# Designing a minibinder for a Corynebacterium Rrf2 family transcriptional regulator

Target sequence: MHLTTFADLGLRTLMVLGDLQPGQRVTISDLATRINGSTNHVAKVNARLVELGWVAAVRGRNGGVYLADDTRQASVGKILRQLEGPGEVVDCEGGQNCPLASRDCALRSRLAAAREAFFAELDGDTIGDLIANTAPAPFGENPTRQALGLPRTQQSSGVTA

Starting binder: GGALDELADIMNERAEEFLKNDDDDTSGDPFEDALEELREFVEENGITKEELEELLEYFEEKQDEYDEEGDLEAVFMYEEYMDMVERLLA

The two are predicted to dock like this:
């Protein structure tokens, strides 16, 4: 069983943004390099993470993304459910309907329960704990875009001078 | 100028193409391709520093428009356009 590319990049994003110093932020292009994802996918993933409230964005010149205030306390299982969405392990209703889908399929029910158990295992983990238990990045220095001041968590446009 | 207007139209079109692209498995990176197109156009067409400053202001206005509509994907794309223009000004 594999996470979708979208959810995988989403979790990578949160882990990497968690290594930033207070007040630092990164552009989408820089983040994509750090997590080894395409800039296209990372932009779409971060748009979703901002919508969900797990990532914050600063607009304009010197803009970028960083973890929202409450993300370190958030349940990994909760975030993963949001990123994976309501999909199923098997494709009962997708491009080709399974003939068993209309017959109250017991296998479908058991696989749905197994998928939920996968997420539930992660409910007790927080993003902050996983960051704290991961060794810091061994390569790369702190971004040269040093914090000029910790941006407020307000979502209005703001260029930190 | 005419070249600057043409460039702005190209970059707006690339942003619209990005917003329509839902494909998870893209063989290229349309986002990076657009940034390279911007850089190449500026270098090949003699865009002046004054024109780049004008373009930067235009991209900021476009970013504000997409932000008001809640299109964060486009907000990020115009962010990178502005970053590219700033690098070209330096």
């Amino acid at each position: 069983m594999h996470l979708t590319t979208f959810a995988d990049l989403g979790l990578r994003t949160l882990m990497v943004l968690g290594d930033l110093q207070p007040g630092q932020r990164v552009t989408i292009s820089d983040l994509a390099t750090r997590i080894n994802g395409s800039t296209n996918h990372v932009a779409k993933v971060n748009a979703r993470l901002v919508e969900l409230g797990w990532v914050a964005a600063v607009r304009g010149r010197n803009g970028g993304v960083y973890l929202a205030d409450d993300t370190r306390q958030a349940s990994v299982g909760k975030i993963l459910r949001q990123l994976e969405g309501p999909g199923e392990v098997v494709d009962c209703e997708g491009g080709q309907n399974c003939p068993l889908a209309s017959r109250d399929c017991a296998l479908r029910s058991r696989l749905a329960a197994a998928r939920e158990a996968f997420f539930a295992e992660l409910d007790g983990d927080t993003i902050g704990d996983l960051i704290a238990n991961t060794a810091p990045a061994p390569f790369g220095e702190n971004p040269t875009r040093q914090a000029l001041g910790l941006p407020r968590t307000q979502q209005s446009s703001g260029v930190t001078a | 100028g005419g070249a600057l207007d043409e460039l702005a139209d190209i970059m707006n079109e690339r942003a619209e193409e990005f917003l329509k692209n839902d494909d998870d498995d893209t063989s290229g990176d349309p986002f990076e391709d657009a940034l390279e197109e911007l850089r190449e156009f500026v270098e090949e067409n003699g865009i002046t520093k004054e024109e780049l400053e004008e373009l930067l202001e235009y991209f900021e206005e476009k970013q504000d428009e997409y932000d008001e509509e809640g299109d964060l994907e486009a907000v990020f794309m115009y962010e990178e356009y502005m970053d590219m223009v700033e690098r070209l000004l330096a």

The structures and binding outcomes described here are computed predictions, not measurements.

## Helix 4 and the loop before it

Round 1. What does E79G, in the binder's helix 4, do to the starting design?

Result: Predicted affinity is far lower, so the starting design remains the template, the best design so far. E79 lies against target G63 and hydrogen-bonds to the backbone of G60 and G63. With glycine there, the binder cannot be placed reliably. This template may depend on that grip, or on helix stability, which glycine tends to reduce.

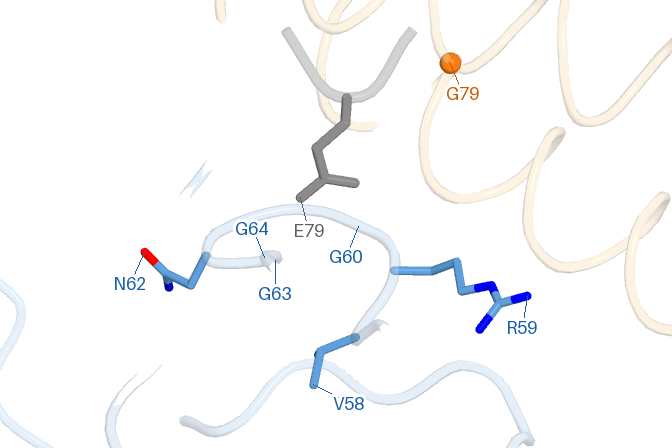
E79G, laid onto the earlier design's pose beside target V58, R59, G60 and N62 to G64, with the old side chain gray, the new one orange and target residues blue. In every panel, a dashed line is a polar contact in that particular model; the text goes by what most predictions agree on, which may be fewer bonds.

Round 2. How does D71N, in the binder loop before helix 4, compare?

Result: The variant is predicted to bind better and becomes the template. Neither aspartate nor asparagine keeps a steady contact with the target, so the contacts do not explain the gain.

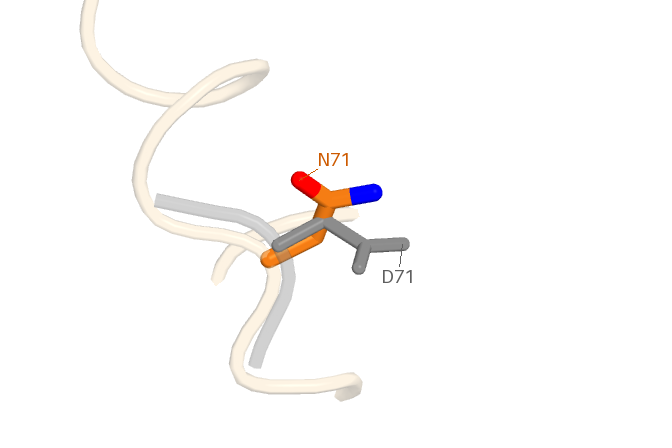
D71N, with no target residue close enough to be drawn.

## The loop after helix 1

Round 3. What happens with D23F+E32Q?

Result: Computed binding goes up sharply, and both changes are carried forward. In the binder's loop, D23 has no lasting target contact, whereas F23 nestles against target T5, F6, H41, K44 and V45 and makes a backbone hydrogen bond with H41. In helix 2, Q32 keeps the hydrogen bond that E32 makes to target T39. Binder N21 also gains a bond to target N40, and binder L72 reaches target E51.

Covering a largely nonpolar patch with an aromatic ring is a plausible source of the gain, although neither change is tested alone.

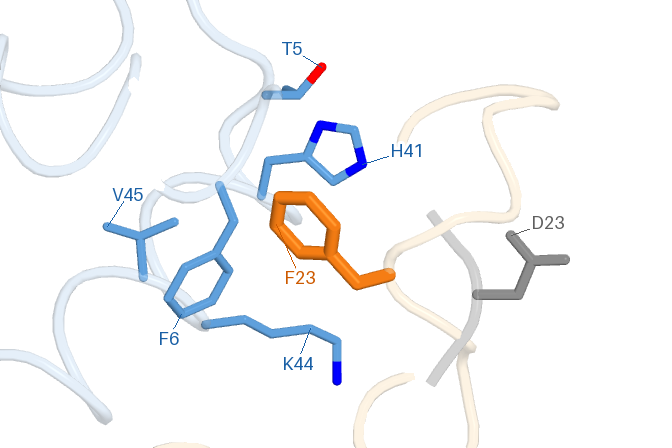
D23F with target T5, F6, H41, K44 and V45.

Round 4. Where does N21T+T26F+E73D rank?

Result: It scores about level with the template, which stays. Binder T21 keeps the backbone bond to target K44 but loses the bond to N40. T26 only grazes target H41, while F26 rests against N40, H41 and K44. In helix 4, D73 preserves the salt bridge from E73 to target K44.

Binder D29 gains a bond to target T39, but binder F23 loses touch with K44, so the new ring may partly trade one contact for another.

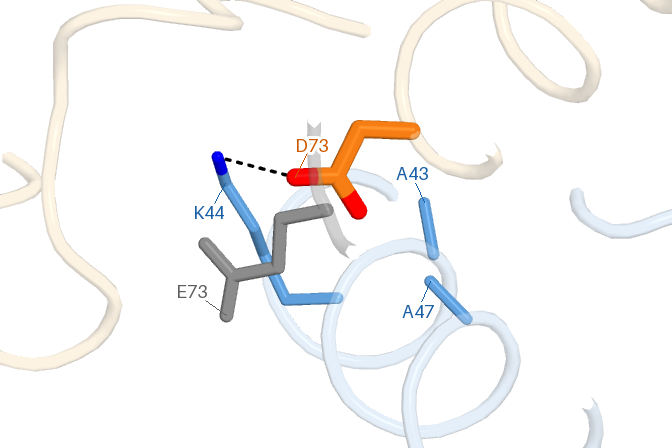
E73D with target A43, K44 and A47.

Round 5. What does T26F do by itself?

Result: Predicted affinity is essentially unchanged, and T26 is kept. The ring now lies against target T5 and H41. Binder F23 already touches both, which may leave little for another aromatic side chain to add.

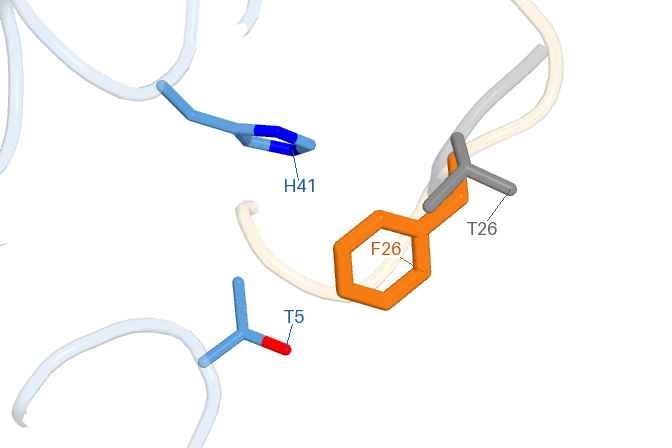
T26F with target T5 and H41.

## Helices 2, 3 and 4

Round 6. How does E60D+F76L fare?

Result: This variant is expected to be a weaker binder and is set aside. In helix 3, E60 forms a salt bridge with target R61, but the shorter D60 just brushes G60. In helix 4, F76 spans target I28, N46, A47, V50, A57 and V65, while L76 retains only I28, N46 and A47.

Binder E53 and E86 pick up salt bridges to R61, and E73 meets target A47. However, binder N21 loses its bond to target N40, and binder D29 loses contact with S38 and the T39 backbone. The decline could reflect either change or these wider shifts.

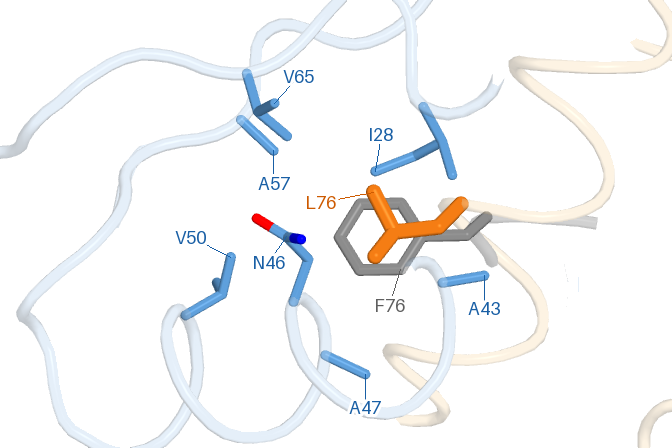
F76L with target I28, A43, N46, A47, V50, A57 and V65.

Round 7. What follows from Q32L+Q63D+E73Q?

Result: The design scores far below the template and is dropped. Binder L32 cannot make the side-chain hydrogen bond that Q32 offers target T39. In helix 3, Q63 lies along target R59 and bonds to the G60 backbone; D63 exchanges this for a salt bridge with R59. Binder Q73 still touches target K44, but a neutral hydrogen bond replaces the salt bridge.

Binder E79 also lets go of target G63, and L72 of E51. New contacts, including a bridge from binder D64 to R59, apparently cannot make up for the losses.

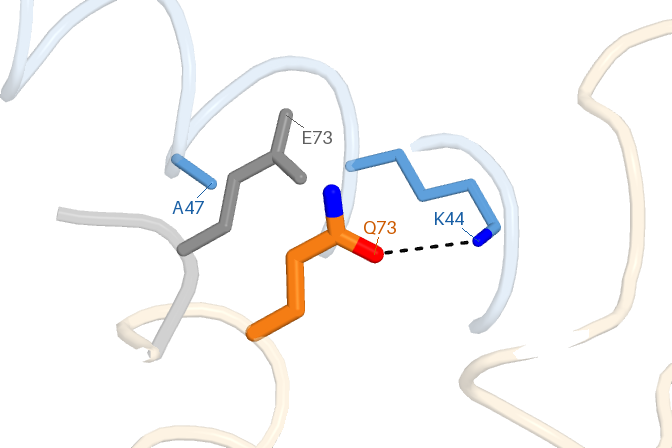
E73Q with target K44 and A47, in round 7.

Round 8. And what about Q32D+E73Q?

Result: Computed binding goes down steeply, so the template stands. Binder D32, shorter than glutamine, hardly reaches target T39. Q73 again gives target K44 a hydrogen bond in place of a salt bridge, and binder L72 again loses target E51.

Q63 is intact here, so a large drop does not require changing it. Both rounds give up the bond from position 32 and the charge at 73. Either loss, or both, may be responsible.

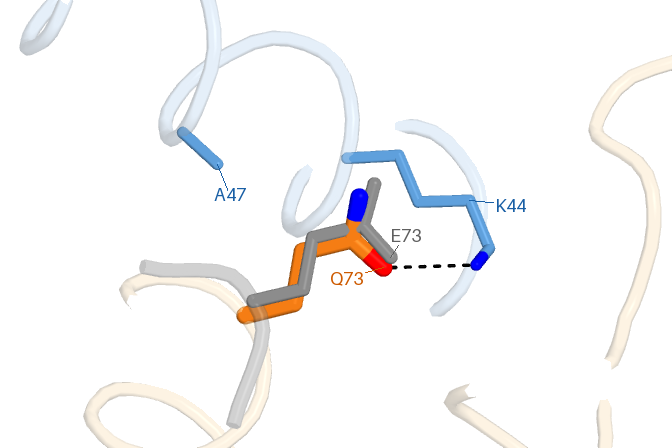
E73Q with target K44 and A47, in round 8.

Round 9. What is the effect of N21T+Y58F+E80D?

Result: Predicted affinity is higher, and all three changes enter the template. Binder T21 gives up the bond to target N40 and adds one to K44, alongside the existing backbone bond. Position 58, in helix 3, stays clear of the target with either ring. In helix 4, D80 keeps the hydrogen bonds that E80 makes to target S29 and the backbone of I28 and S29. It adds a bond to T27 and now rests against T27 and S29 instead of I28 and S29.

Around them, binder F31 gains target I28, F76 gains A43 and D83 gains T27. Binder F18 loses its backbone bond to K44, L72 loses E51 and F76 loses A57. A short carboxylate may suit the hydroxyls and backbone NH groups at the start of this target helix, but no variant isolates E80D.

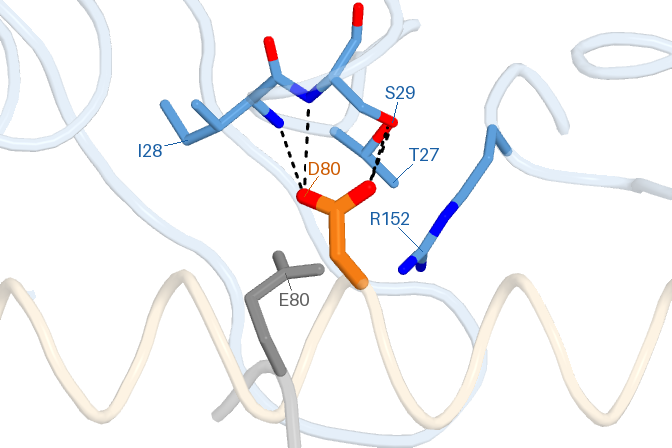
E80D with target T27, I28, S29 and R152.

Round 10. How does the template respond to T26E+F76L?

Result: Computed binding holds roughly steady, and neither change is kept. Binder T26 skims target N40, while E26 has no steady partner. L76 keeps target I28, N46 and A47 but loses A43 and V65, and binder D80 loses its bond to T27 and some contact with S29.

Possibly in compensation, binder F18 regains its bond to target K44, D64 pairs with R59 and L72 touches E51. Leucine at 76 is tolerated in this setting, so round 6 cannot be read as a strict need for phenylalanine.

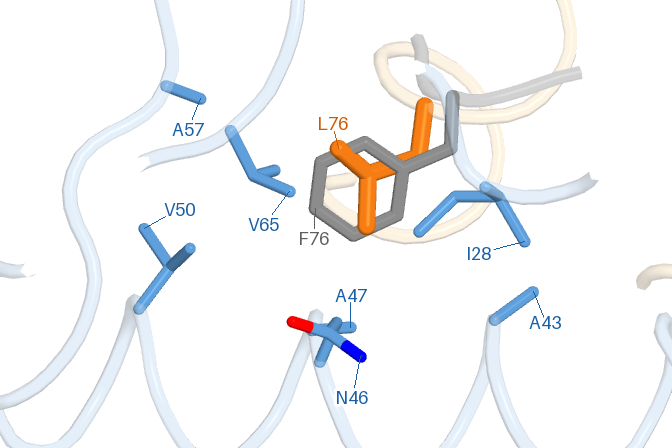
F76L with target I28, A43, N46, A47, V50, A57 and V65.

Round 11. What comes of L72E+E79G+R87K, all in helix 4?

Result: The variant is predicted to bind about as well as the template, which is retained. Binder E72 keeps the leucine's contacts with target A47 and V50 and adds a salt bridge to R59. G79 loses the glutamate's hold on target G60 and G63, and position 87 has no steady partner before or after. Binder D80 gains contact with target I28 but loses its T27 bond and some contact with S29.

Unlike in round 1, glycine at 79 is tolerated. The new salt bridge may compensate, or the interface built up since then may depend less on E79.

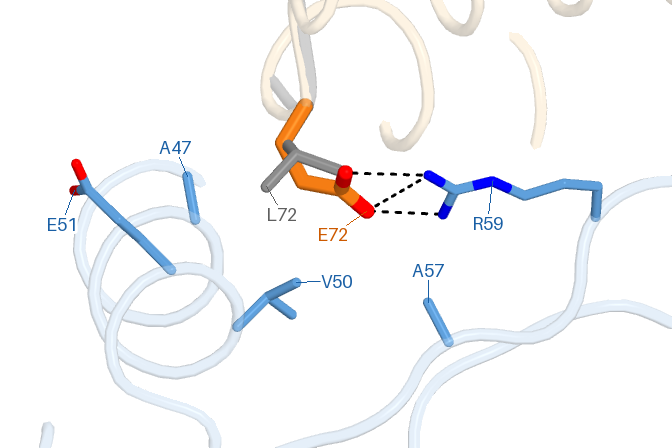
L72E with target A47, V50, E51, A57 and R59.

## The rim of the interface

Round 12. What does L19M+E60D+R87Q do?

Result: Predicted affinity barely moves, and the template stays. In helix 1, both L19 and M19 only graze target K44. Binder E60 is by now in faint contact with target G60 and R61, so D60, which brushes G60, has little to lose. Q87, like R87, has no steady partner. Binder D64 gains a bridge to target R59, while binder D29 and E73 lose close contact with S38 and K44, respectively.

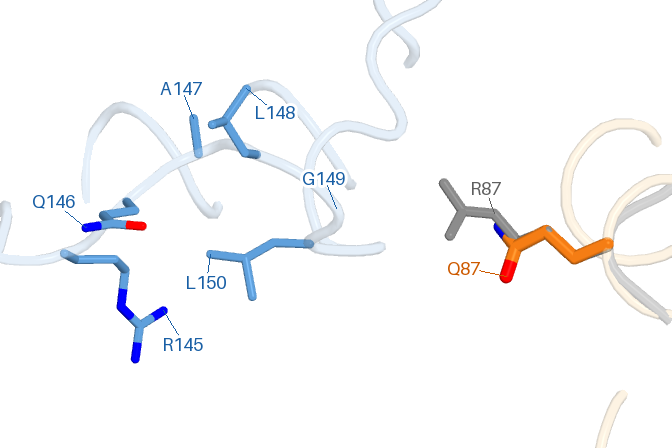
R87Q with target R145 through L150.

Round 13. How does E86D, near the end of helix 4, compare?

Result: It scores on a par with the template and is not adopted. Binder D86 keeps the salt bridge to target R61 and also lies against that residue. The long, flexible arginine can probably accommodate either acid.

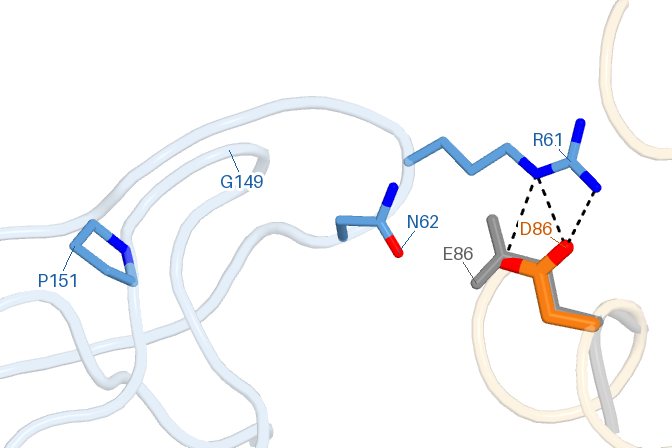
E86D with target R61, N62, G149 and P151.

Round 14. What happens with R87Y?

Result: Computed binding is much the same, so R87 remains. Neither side chain engages the target steadily, which likely explains why such different chemistry matters so little.

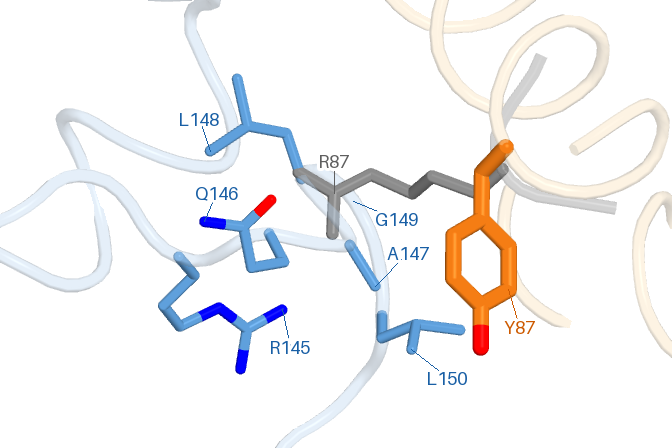
R87Y with target R145 through L150.

Round 15. Where does D83Y+R87N stand?

Result: It is expected to bind about as strongly as the template and is not carried forward. Binder Y83 keeps the aspartate's contact with target T27, and also touches and hydrogen-bonds to target D30. N87 makes only a glancing contact with target G149. A hydrogen bond at the rim competes with water, which may limit its value.

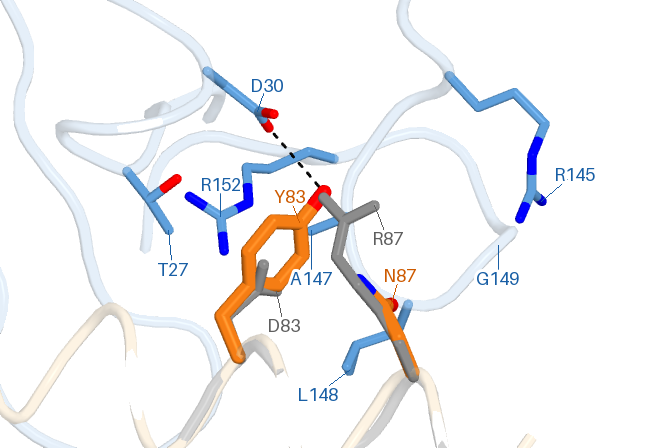
D83Y+R87N with target T27, D30, R145, A147, L148, G149 and R152.

## Across the central face

Round 16. What is the outcome of Q32H+Q63E+F76I?

Result: The variant is predicted to bind worse, and the template is kept. Binder H32 scarcely touches target T39 and loses the hydrogen bond. E63 preserves the glutamine's contacts with target R59 and G60. I76 keeps target I28, A43, N46 and A47 but does not reach V65.

Binder D80 loses its T27 bond and some contact with S29, while binder F18, F31 and D64 gain polar contacts with target K44, N40 and R59, respectively. Every variant that loses the bond from position 32 scores lower, which suggests it matters, though other changes always accompany the loss.

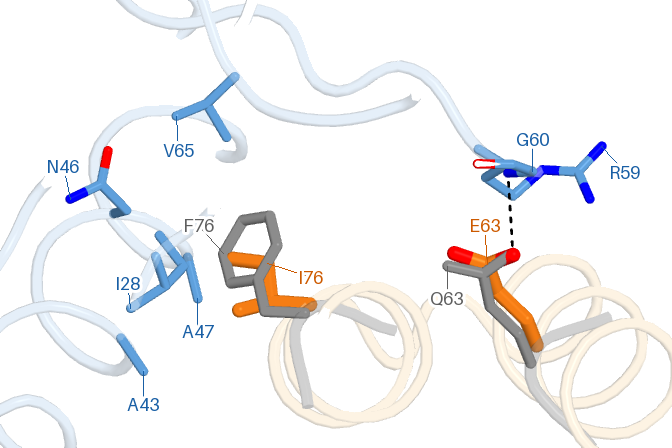
F76I and Q63E with target I28, A43, N46, A47, R59, G60 and V65.

## What the target wants

The best design is the template from round 9, carrying N21T+D23F+E32Q+Y58F+D71N+E80D. It is predicted to bind far better than the start, and its interface is modelled with confidence.

Final binder: GGALDELADIMNERAEEFLKTDFDDTSGDPFQDALEELREFVEENGITKEELEELLEFFEEKQDEYDEEGNLEAVFMYEDYMDMVERLLA

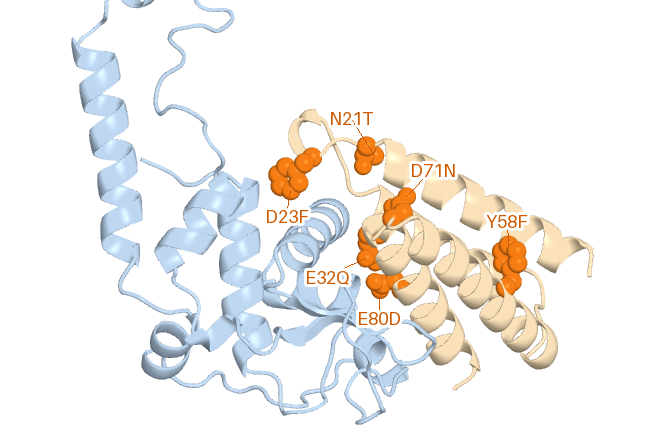
The whole final complex, with the target pale blue, the binder pale orange and side chains that differ from the start as orange spheres.

The predictions favor large nonpolar side chains along the target helix that begins at T39. Binder F23 covers the patch formed by target T5, F6, H41, K44 and V45. Binder F18 and F31 meet target N40 and A43, while F76 spans I28, A43, N46, A47 and V65. Smaller side chains at 76 cover less and bring no predicted gain in the combinations tried.

Around these, the predictions favor well-placed polar groups on the binder: Q32 and D29 at target T39, T21 and an acid at 73 against target K44, and D80 at target T27 to S29. Along the target's R59 to G63 loop, binder D67 pairs with R59, E53 and an acid at 86 pair with R61, and Q63 and E79 bond to the backbone. N71 is also favored, for reasons the contacts do not show.

The predictions argue against giving up the hydrogen bond at binder position 32, especially together with the charge at 73. Glycine at 79 is risky, since its cost depends on the rest of the design. Extra aromatic bulk at 26 or 83, and substitutions at 87, offer no computed advantage.